User: The target is a ribonuclease P protein component from a Patescibacteria bacterium: MLPKKNRISRALFPLIITNNQTNHSLNMYMRVARLYSDETKNNTEESRFSFVIPKKAVKKAVSRNKLQREGYNIIQKNLTNIKQGYLIGFFFKKNISNISKAEIENEIIFLLNKARLFKLTQSSLGFRPPNHLEVKPPSGEITK

The starting binder is a nanobody, numbered sequentially along its chain: EVQLVESGGGLVQAGGSLRLSCVASGIIDRRNVLAWYRQPPGNERDWVATIVGGIIAYADSVKGRFTVSRDNAKNTLYLQMNSLEPEDTATYYCWDDYREIWGQGTLVTVSS

The predicted pose of the binder on its target:
């Protein structure tokens, strides 16, 4: 389970709502913000993550909590390879009650790689992410 | 044990200004995530602004009118409120995100 220090807290969550970088996959989108204004700052500030599952996507609270825990577990598994100094929020789009753990993991890894948030490229790690997982964002969605 | 104490609230006419202070009884530094919230009468507590390191973020409703700053030597967080409007009437709270503690609040009343 991902430690609390690596989770986006109450006062930090608004920062990812106004971020400049959004990436989309089939079932979710990811918003990224810097925790500090200078990337060359020392890396003692670990990245923080959140998973948002809206009620309209998954009605039962127990099911939302389970997906959130699964998301955090996937991040924990990859944490040492993820760049420090970022706030990274994953937002589930539509009804995903049929989505598998493997699909969730593949989308998270795809989004992180697309945003260049791994310390080393997936090819330099001997891993080649699937290039065909990218999904265009839904048209007409403007959040402000 | 750290405590937060807000001060500087009061009654002010629309268009006026107030400066709120939040004094921490312990050390705060640039890595601390500090925030201002406000609770209008009969409503839930709303986010106003967050400061961490060199980053400051504001709610849209206060952007351009409110300015957050901090003085780490004095363990104090400030909220400068300009061009106040009646809808800014609320109890203002300081939040230390690392310690997960609230201050006791300071009331701001903006009359028309």
């Amino acid at each position: 389970m991902l430690p609390k220090k690596n989770r986006i807290s109450r006062a930090l969550f608004p920062l990812i709502i106004t971020n400049n970088q959004t990436n989309h996959s089939l079932n979710m989108y990811m918003r990224v913000a810097r925790l500090y204004s200078d990337e060359t700052k020392n890396n003692t500030e670990e990245s923080r993550f959140s998973f948002v599952i809206p009620k309209k996507a998954v009605k039962k609270a127990v099911s939302r909590n389970k997906l959130q825990r699964e998301g955090y577990n996937i991040i924990q598994k990859n944490l040492t390879n993820i760049k420090q100094g970022y706030l990274i929020g994953f937002f589930f789009k539509k009804n995903i009650s049929n989505i598998s753990k493997a699909e969730i993991e593949n989308e998270i890894i795809f989004l992180l790689n697309k945003a260049r948030l791994f310390k080393l490229t997936q090819s330099s790690l001997g891993f080649r992410p699937p290039n065909h997982l990218e999904v265009k964002p839904p048209s007409g969605e403007i959040t402000k | 044990e750290v405590q937060l104490v807000e001060s500087g609230g009061g009654l002010v006419q629309a268009g006026g200004s107030l400066r709120l202070s939040c004094v921490a009884s312990g050390i705060i530094d640039r890595r601390n995530v500090l925030a201002w919230y406000r609770q209008p009468p009969g409503n839930e507590r709303d986010w106003v602004a967050t400061i961490v390191g060199g980053i400051i973020a504001y709610a849209d409703s206060v952007k351009g009118r409110f300015t957050v700053s901090r003085d780490n030597a004095k363990n104090t967080l400030y909220l400068q409120m300009n061009s106040l409007e009646p809808e800014d009437t609320a109890t203002y709270y300081c939040w230390d995100d690392y310690r997960e503690i609230w201050g006791q609040g300071t009331l701001v009343t903006v009359s028309s």

Where does it sit?

Advisor: It covers a helical stretch of the target that includes R10, A11, L12, P14 and L15, and reaches loop residues K4, S9, L35 and Y36. All structures and binding outcomes here are computed predictions, with no experiment behind them. Each step is compared with the parent, meaning the best design up to that point.

User: The first step is G53→K in CDR2, where the glycine has no steady contact with the target. Is the variant predicted to lose affinity?

Advisor: No, it is predicted to gain affinity. The lysine lies against the target's Y36 and E45 and forms a salt bridge with E45. Its long, positively charged side chain probably helps by reaching an acidic partner that glycine cannot. This variant becomes the parent.

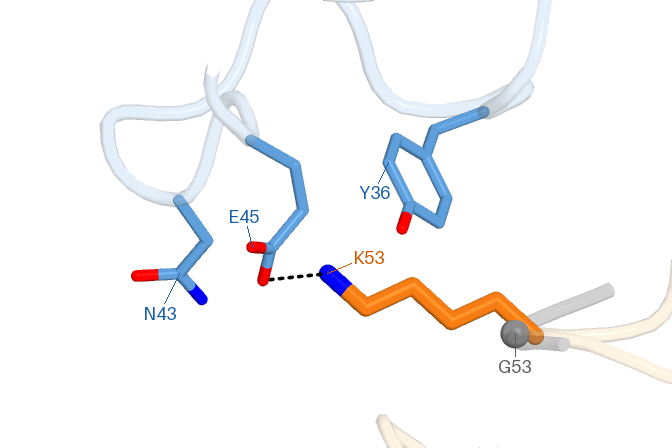
Close-up of G53→K near target Y36, N43 and E45, with the old side chain gray, the new one orange and the target's residues blue. Only one of the repeated predictions is pictured each time, with dashes for its possible hydrogen bonds; the description keeps to bonds found in a majority of the models.

User: Next come V52→F and K53→N in CDR2, with E100→Q in CDR3. V52 grazes the target's L12 and L35, K53 meets its Y36 and E45, and E100 pairs with its K4. How would you describe the impact on binding?

Advisor: Strongly negative, according to the prediction. F52 contacts the target's L12, L15, L35 and E45, N53 touches L35, and Q100 has no lasting partner. The pose shifts, and the binder's Y37 and W95 lose their packing against target R10. Removing the salt bridges and adding bulk could both contribute, but their effects cannot be separated. The parent stays.

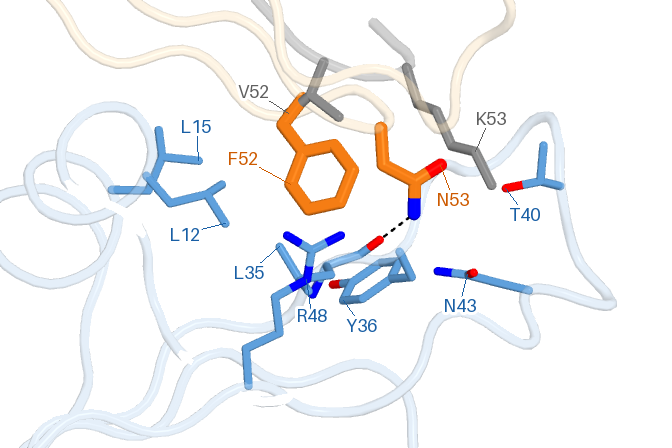
Close-up of V52→F and K53→N with target L12, L15, L35, Y36, T40, N43 and R48.

User: V33 in CDR1 rests against the target's L12. Would V33→F make a stronger or a weaker candidate?

Advisor: Weaker, the prediction suggests. Phenylalanine still meets L12 and finds no additional partner. The contacts do not explain the loss, though the ring may be too large for a space that suits valine. V33 is kept.

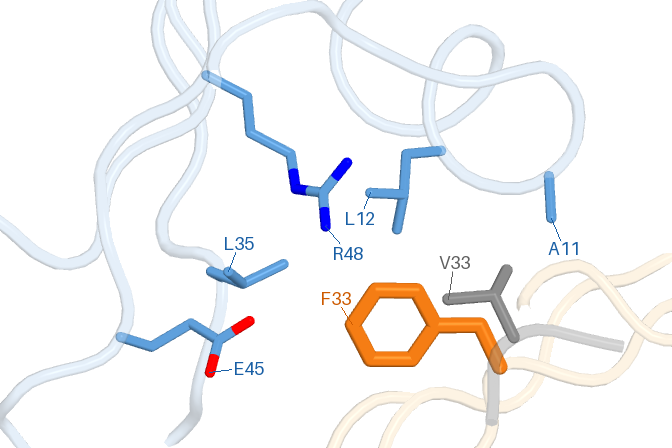
Close-up of V33→F with target A11, L12, L35, E45 and R48.

User: The binder's A35, also in CDR1, just brushes target A11. Does A35→V lose affinity in the model?

Advisor: Yes, a great deal of predicted affinity is lost. Valine also only brushes A11, but contacts change around it. The binder's Y37 loses its packing with target R10, T50 with A11, and K53 with E45, while R31 picks up Y36 and I55 picks up L15. The branched side chain may disturb how its neighbours sit against the helix. Alanine stays.

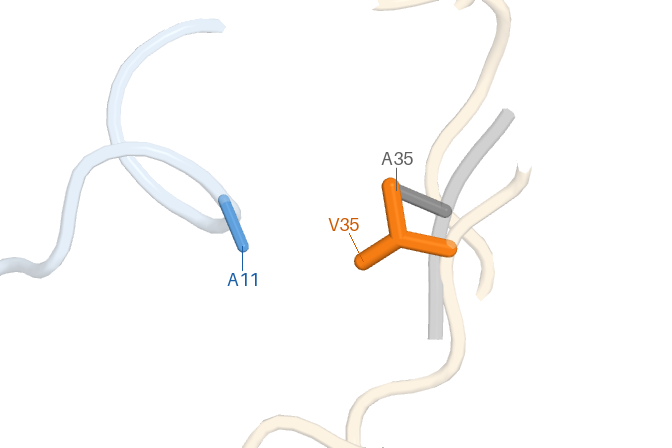
Close-up of A35→V with target A11.

User: I55 in CDR2 lies against the target's L35 and Y36. What impact does I55→M have on binding?

Advisor: Negligible, most likely, going by the model. Methionine keeps L35 and trades Y36 for L15. One hydrophobic contact seems to be about as useful as the other, and the parent retains isoleucine.

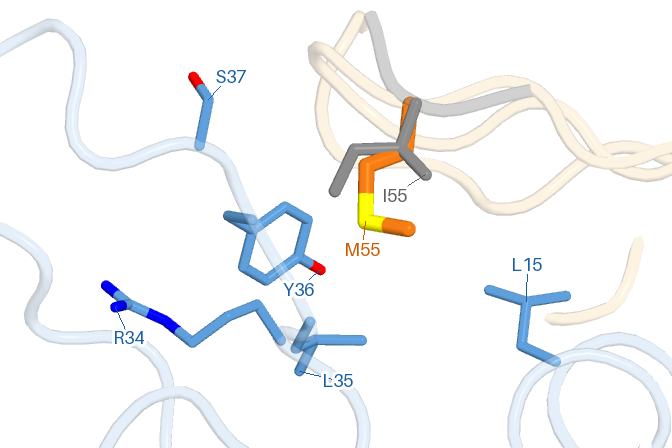
Close-up of I55→M with target L15, R34, L35, Y36 and S37.

User: Now take G54→T and A57→F in CDR2, plus Y98→E in CDR3. A57 touches target L15, while G54 and Y98 have no consistent contact. Is this a stronger or a weaker candidate?

Advisor: Stronger, it seems from the prediction. F57 contacts the target's L15 and N19, T54 and E98 make no steady contact, and the binder's I55 lets go of target L35. A ring covering more of the helix is a plausible reason, but none of these substitutions is tested alone, so the gain belongs to the group. All three enter the parent.

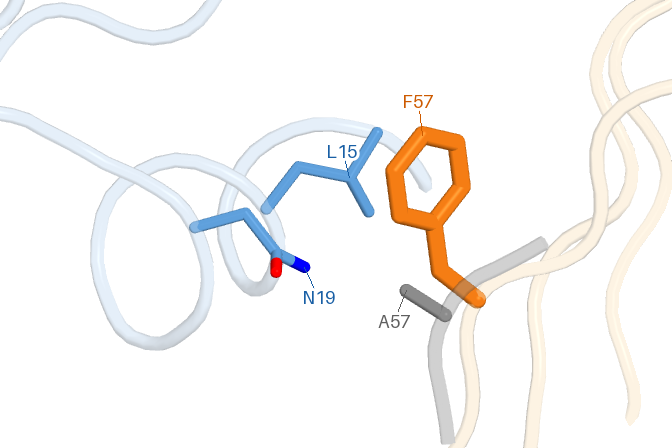
Close-up of A57→F with target L15 and N19.

User: In this parent, I55 leans on the target's Y36. Is I55→M expected to lose affinity here?

Advisor: No, predicted affinity is preserved. Methionine holds Y36 and also reaches L35, with no clear benefit. In both backgrounds, then, these similarly sized hydrophobic residues appear interchangeable. The parent is unchanged.

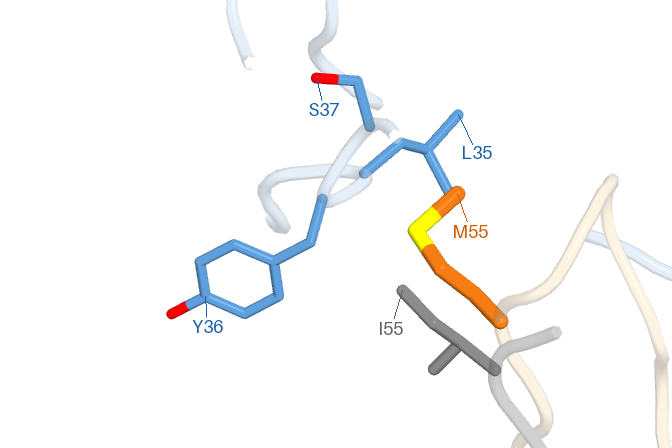
Close-up of I55→M with target L35, Y36 and S37.

User: V52 in CDR2 now makes only light contact with the target's L12 and L15. How would you describe the impact of V52→L?

Advisor: Negligible, as far as the model shows. Leucine settles against target E45. A nonpolar side chain cannot pair with that residue's charge, which may be why the contact adds little. V52 remains.

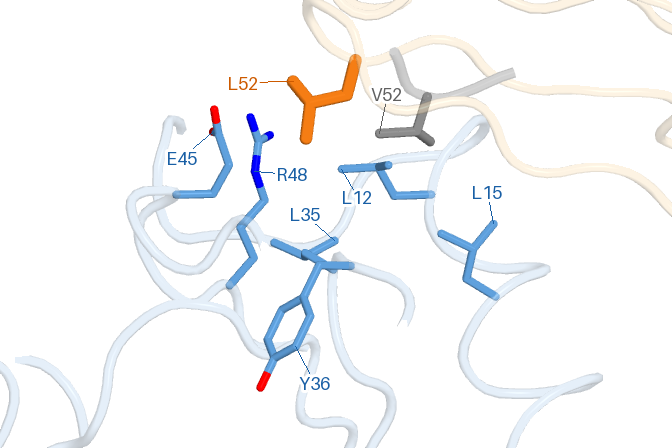
Close-up of V52→L with target L12, L15, L35, Y36, E45 and R48.

User: Consider V33→K in CDR1 with V52→L and F57→L in CDR2. V33 sits against target L12, V52 grazes L12 and L15, and F57 covers L15 and N19. Stronger or weaker?

Advisor: Much weaker, by prediction. K33 still touches L12 but brings a positive charge close to the target's R48. L52 only skims L12, and L57 keeps L15 without N19. Since V52→L alone is neutral, suspicion falls on the other substitutions. Repulsion from R48 is a plausible cause, although the lysine is not tested by itself. None is carried forward.

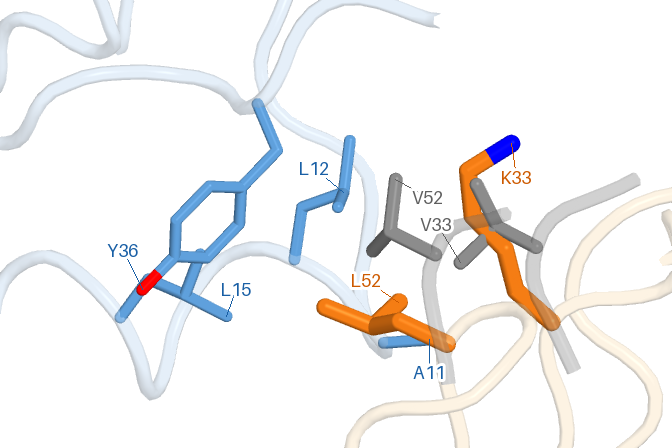
Close-up of V33→K and V52→L with target A11, L12, L15 and Y36.

User: The next step combines N32→D in CDR1 with I55→M and F57→N in CDR2. N32 has no steady partner, I55 meets target Y36, and F57 meets L15 and N19. Does the variant lose predicted affinity?

Advisor: No, it is predicted to hold about level. D32 sits near the like-charged target E45, M55 contacts L35, and N57 contacts L15. Neither the charge proximity nor the missing ring has an evident net cost, which cautions against crediting F57 alone for the earlier gain. The parent stays.

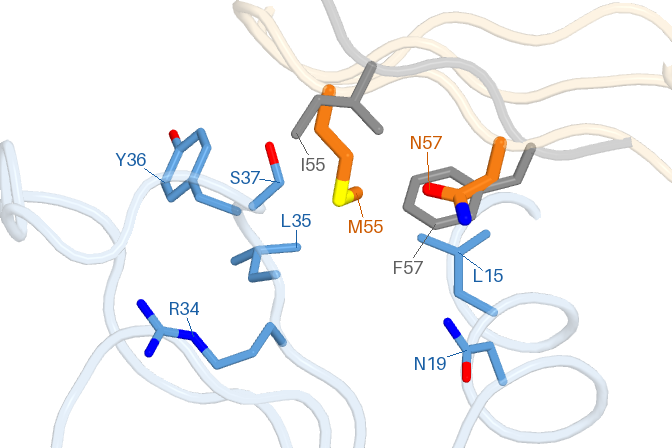
Close-up of I55→M and F57→N with target L15, N19, R34, L35, Y36 and S37.

User: What about R31→E in CDR1, I55→A in CDR2 and D97→G in CDR3? R31 brushes target N43 and I55 rests on Y36. D97 hydrogen-bonds to target S9 and to the backbone of A11, and also lies against A11. What is the impact on binding?

Advisor: Very negative, the model indicates. The nanobody adopts a different pose, in which E31 has no steady contact, A55 grazes target T18 and G97 grazes Y36. Losing the aspartate's hydrogen bonds could explain this, but this step alone cannot assign the cause. The substitutions are dropped.

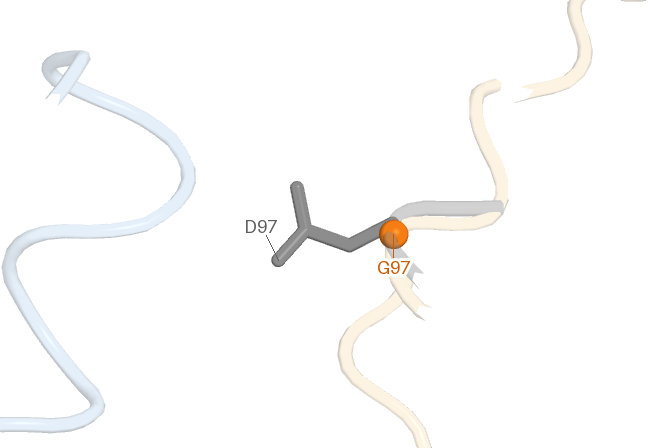
Close-up of D97→G, with the parent overlaid on the variant and no target residue near enough to draw.

User: Would D97→G by itself, at that same contact with the target's S9 and A11, give a stronger or a weaker candidate?

Advisor: Far weaker, it seems from the model. The pose is again different, with glycine only skimming target Y36, so this substitution is enough to cause a large predicted loss. The carboxylate probably fixes the nanobody at the start of the helix through directional hydrogen bonds, and glycine may also loosen CDR3. D97 is kept.

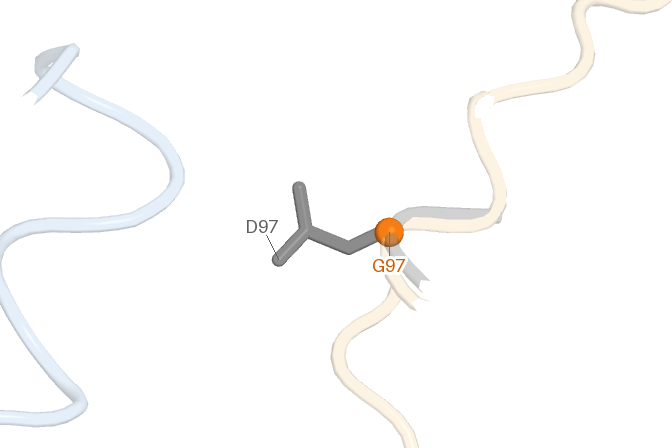
Close-up of D97→G as a single substitution, overlaid with the parent, with no target residue within drawing range.

User: W95 in CDR3 lies against the target's R10. Is W95→Y predicted to lose affinity?

Advisor: No, it gains predicted affinity. Tyrosine keeps R10 and adds target A11, while the binder's F57 gains contact with target L35. The smaller ring may fit the helix more closely while still giving the arginine an aromatic face. Y95 joins the parent.

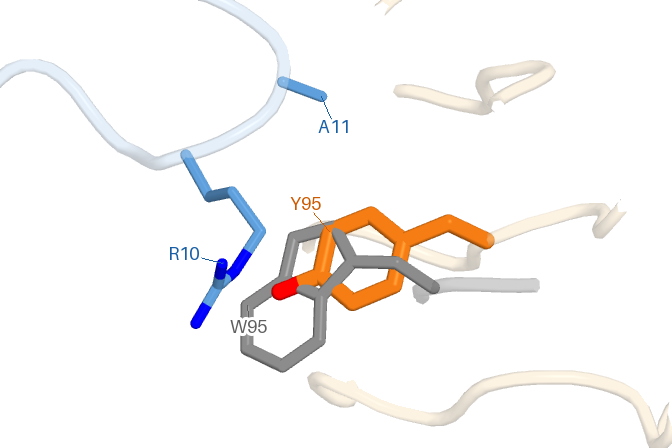
Close-up of W95→Y with target R10 and A11.

User: V33 in CDR1 still rests on target L12. How would you describe the impact of V33→L?

Advisor: Negative, most likely, judging from the prediction. Leucine maintains the L12 contact, but the pose shifts. Together with the phenylalanine and lysine variants, this suggests little room for anything longer than valine, which stays.

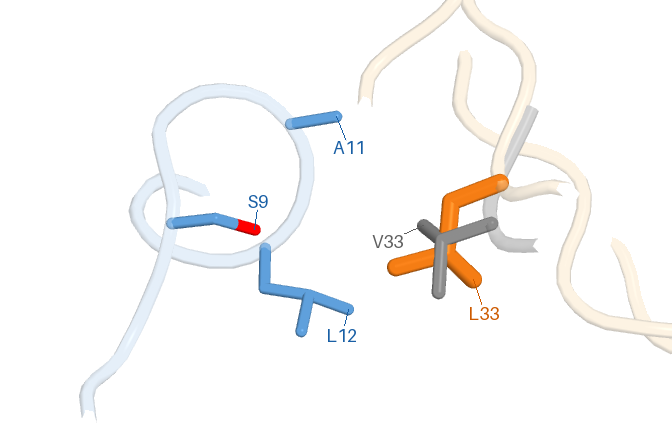
Close-up of V33→L with target S9, A11 and L12.

User: I55 in CDR2 now contacts the target's Y36 and G140. Would I55→P be a stronger or a weaker candidate?

Advisor: Weaker, the model suggests. Proline keeps Y36 but not G140, the pose shifts, and the binder's F57 loses target L35. Because methionine is tolerated in earlier parents, proline's shorter reach or rigid backbone may be responsible. Isoleucine is retained.

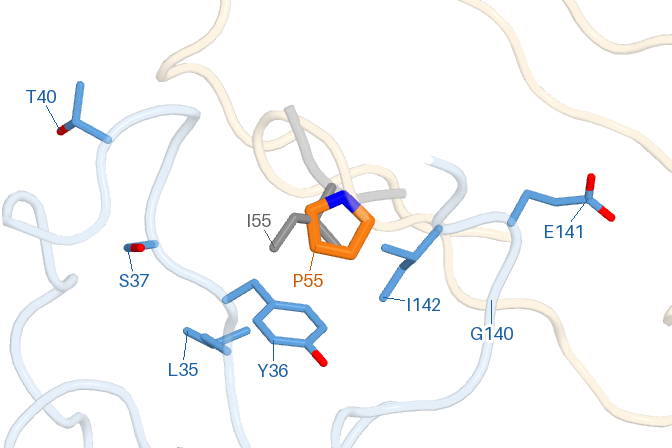
Close-up of I55→P with target L35, Y36, S37, T40, G140, E141 and I142.

User: Which design comes out best overall?

Advisor: The one carrying G53→K, G54→T, A57→F, W95→Y and Y98→E. It is predicted to bind far better than the start, with a confidently modelled interface. Its sequence is: EVQLVESGGGLVQAGGSLRLSCVASGIIDRRNVLAWYRQPPGNERDWVATIVKTIIFYADSVKGRFTVSRDNAKNTLYLQMNSLEPEDTATYYCYDDEREIWGQGTLVTVSS

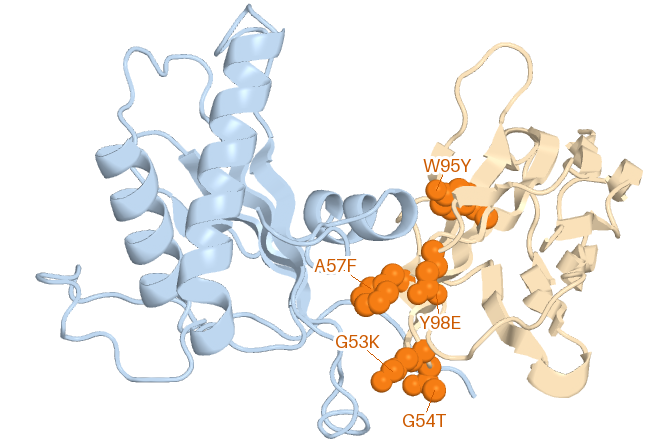
The whole final complex, with the target pale blue, the binder pale orange and the side chains that differ from the start shown as orange spheres.

User: What does this target want from a binder?

Advisor: The predictions favor a close fit around the start of its helix. Binder position 97 wants an aspartate to hydrogen-bond with target S9 and the A11 backbone, alongside T50, which also bonds to that backbone. Target R10 is met by the binder's aromatic Y37, W102 and position 95, where tyrosine does better than tryptophan. Binder positions 33 and 35 favor staying small, as valine and alanine respectively.

Further out, the predictions favor lysine at binder position 53, opposite target E45. E100 pairs with target K4, though its value is not isolated. Position 55 accepts isoleucine or methionine, 52 accepts valine or leucine, and 57 appears less demanding. In the final model CDR2 also meets the target's C-terminal tail, with backbone hydrogen bonds from T54 to target T143 and from I56 to target E141.

The predictions argue against glycine at binder position 97, larger side chains at 33 or 35, and proline at 55. They also suggest, less firmly, avoiding a positive charge beside target R48.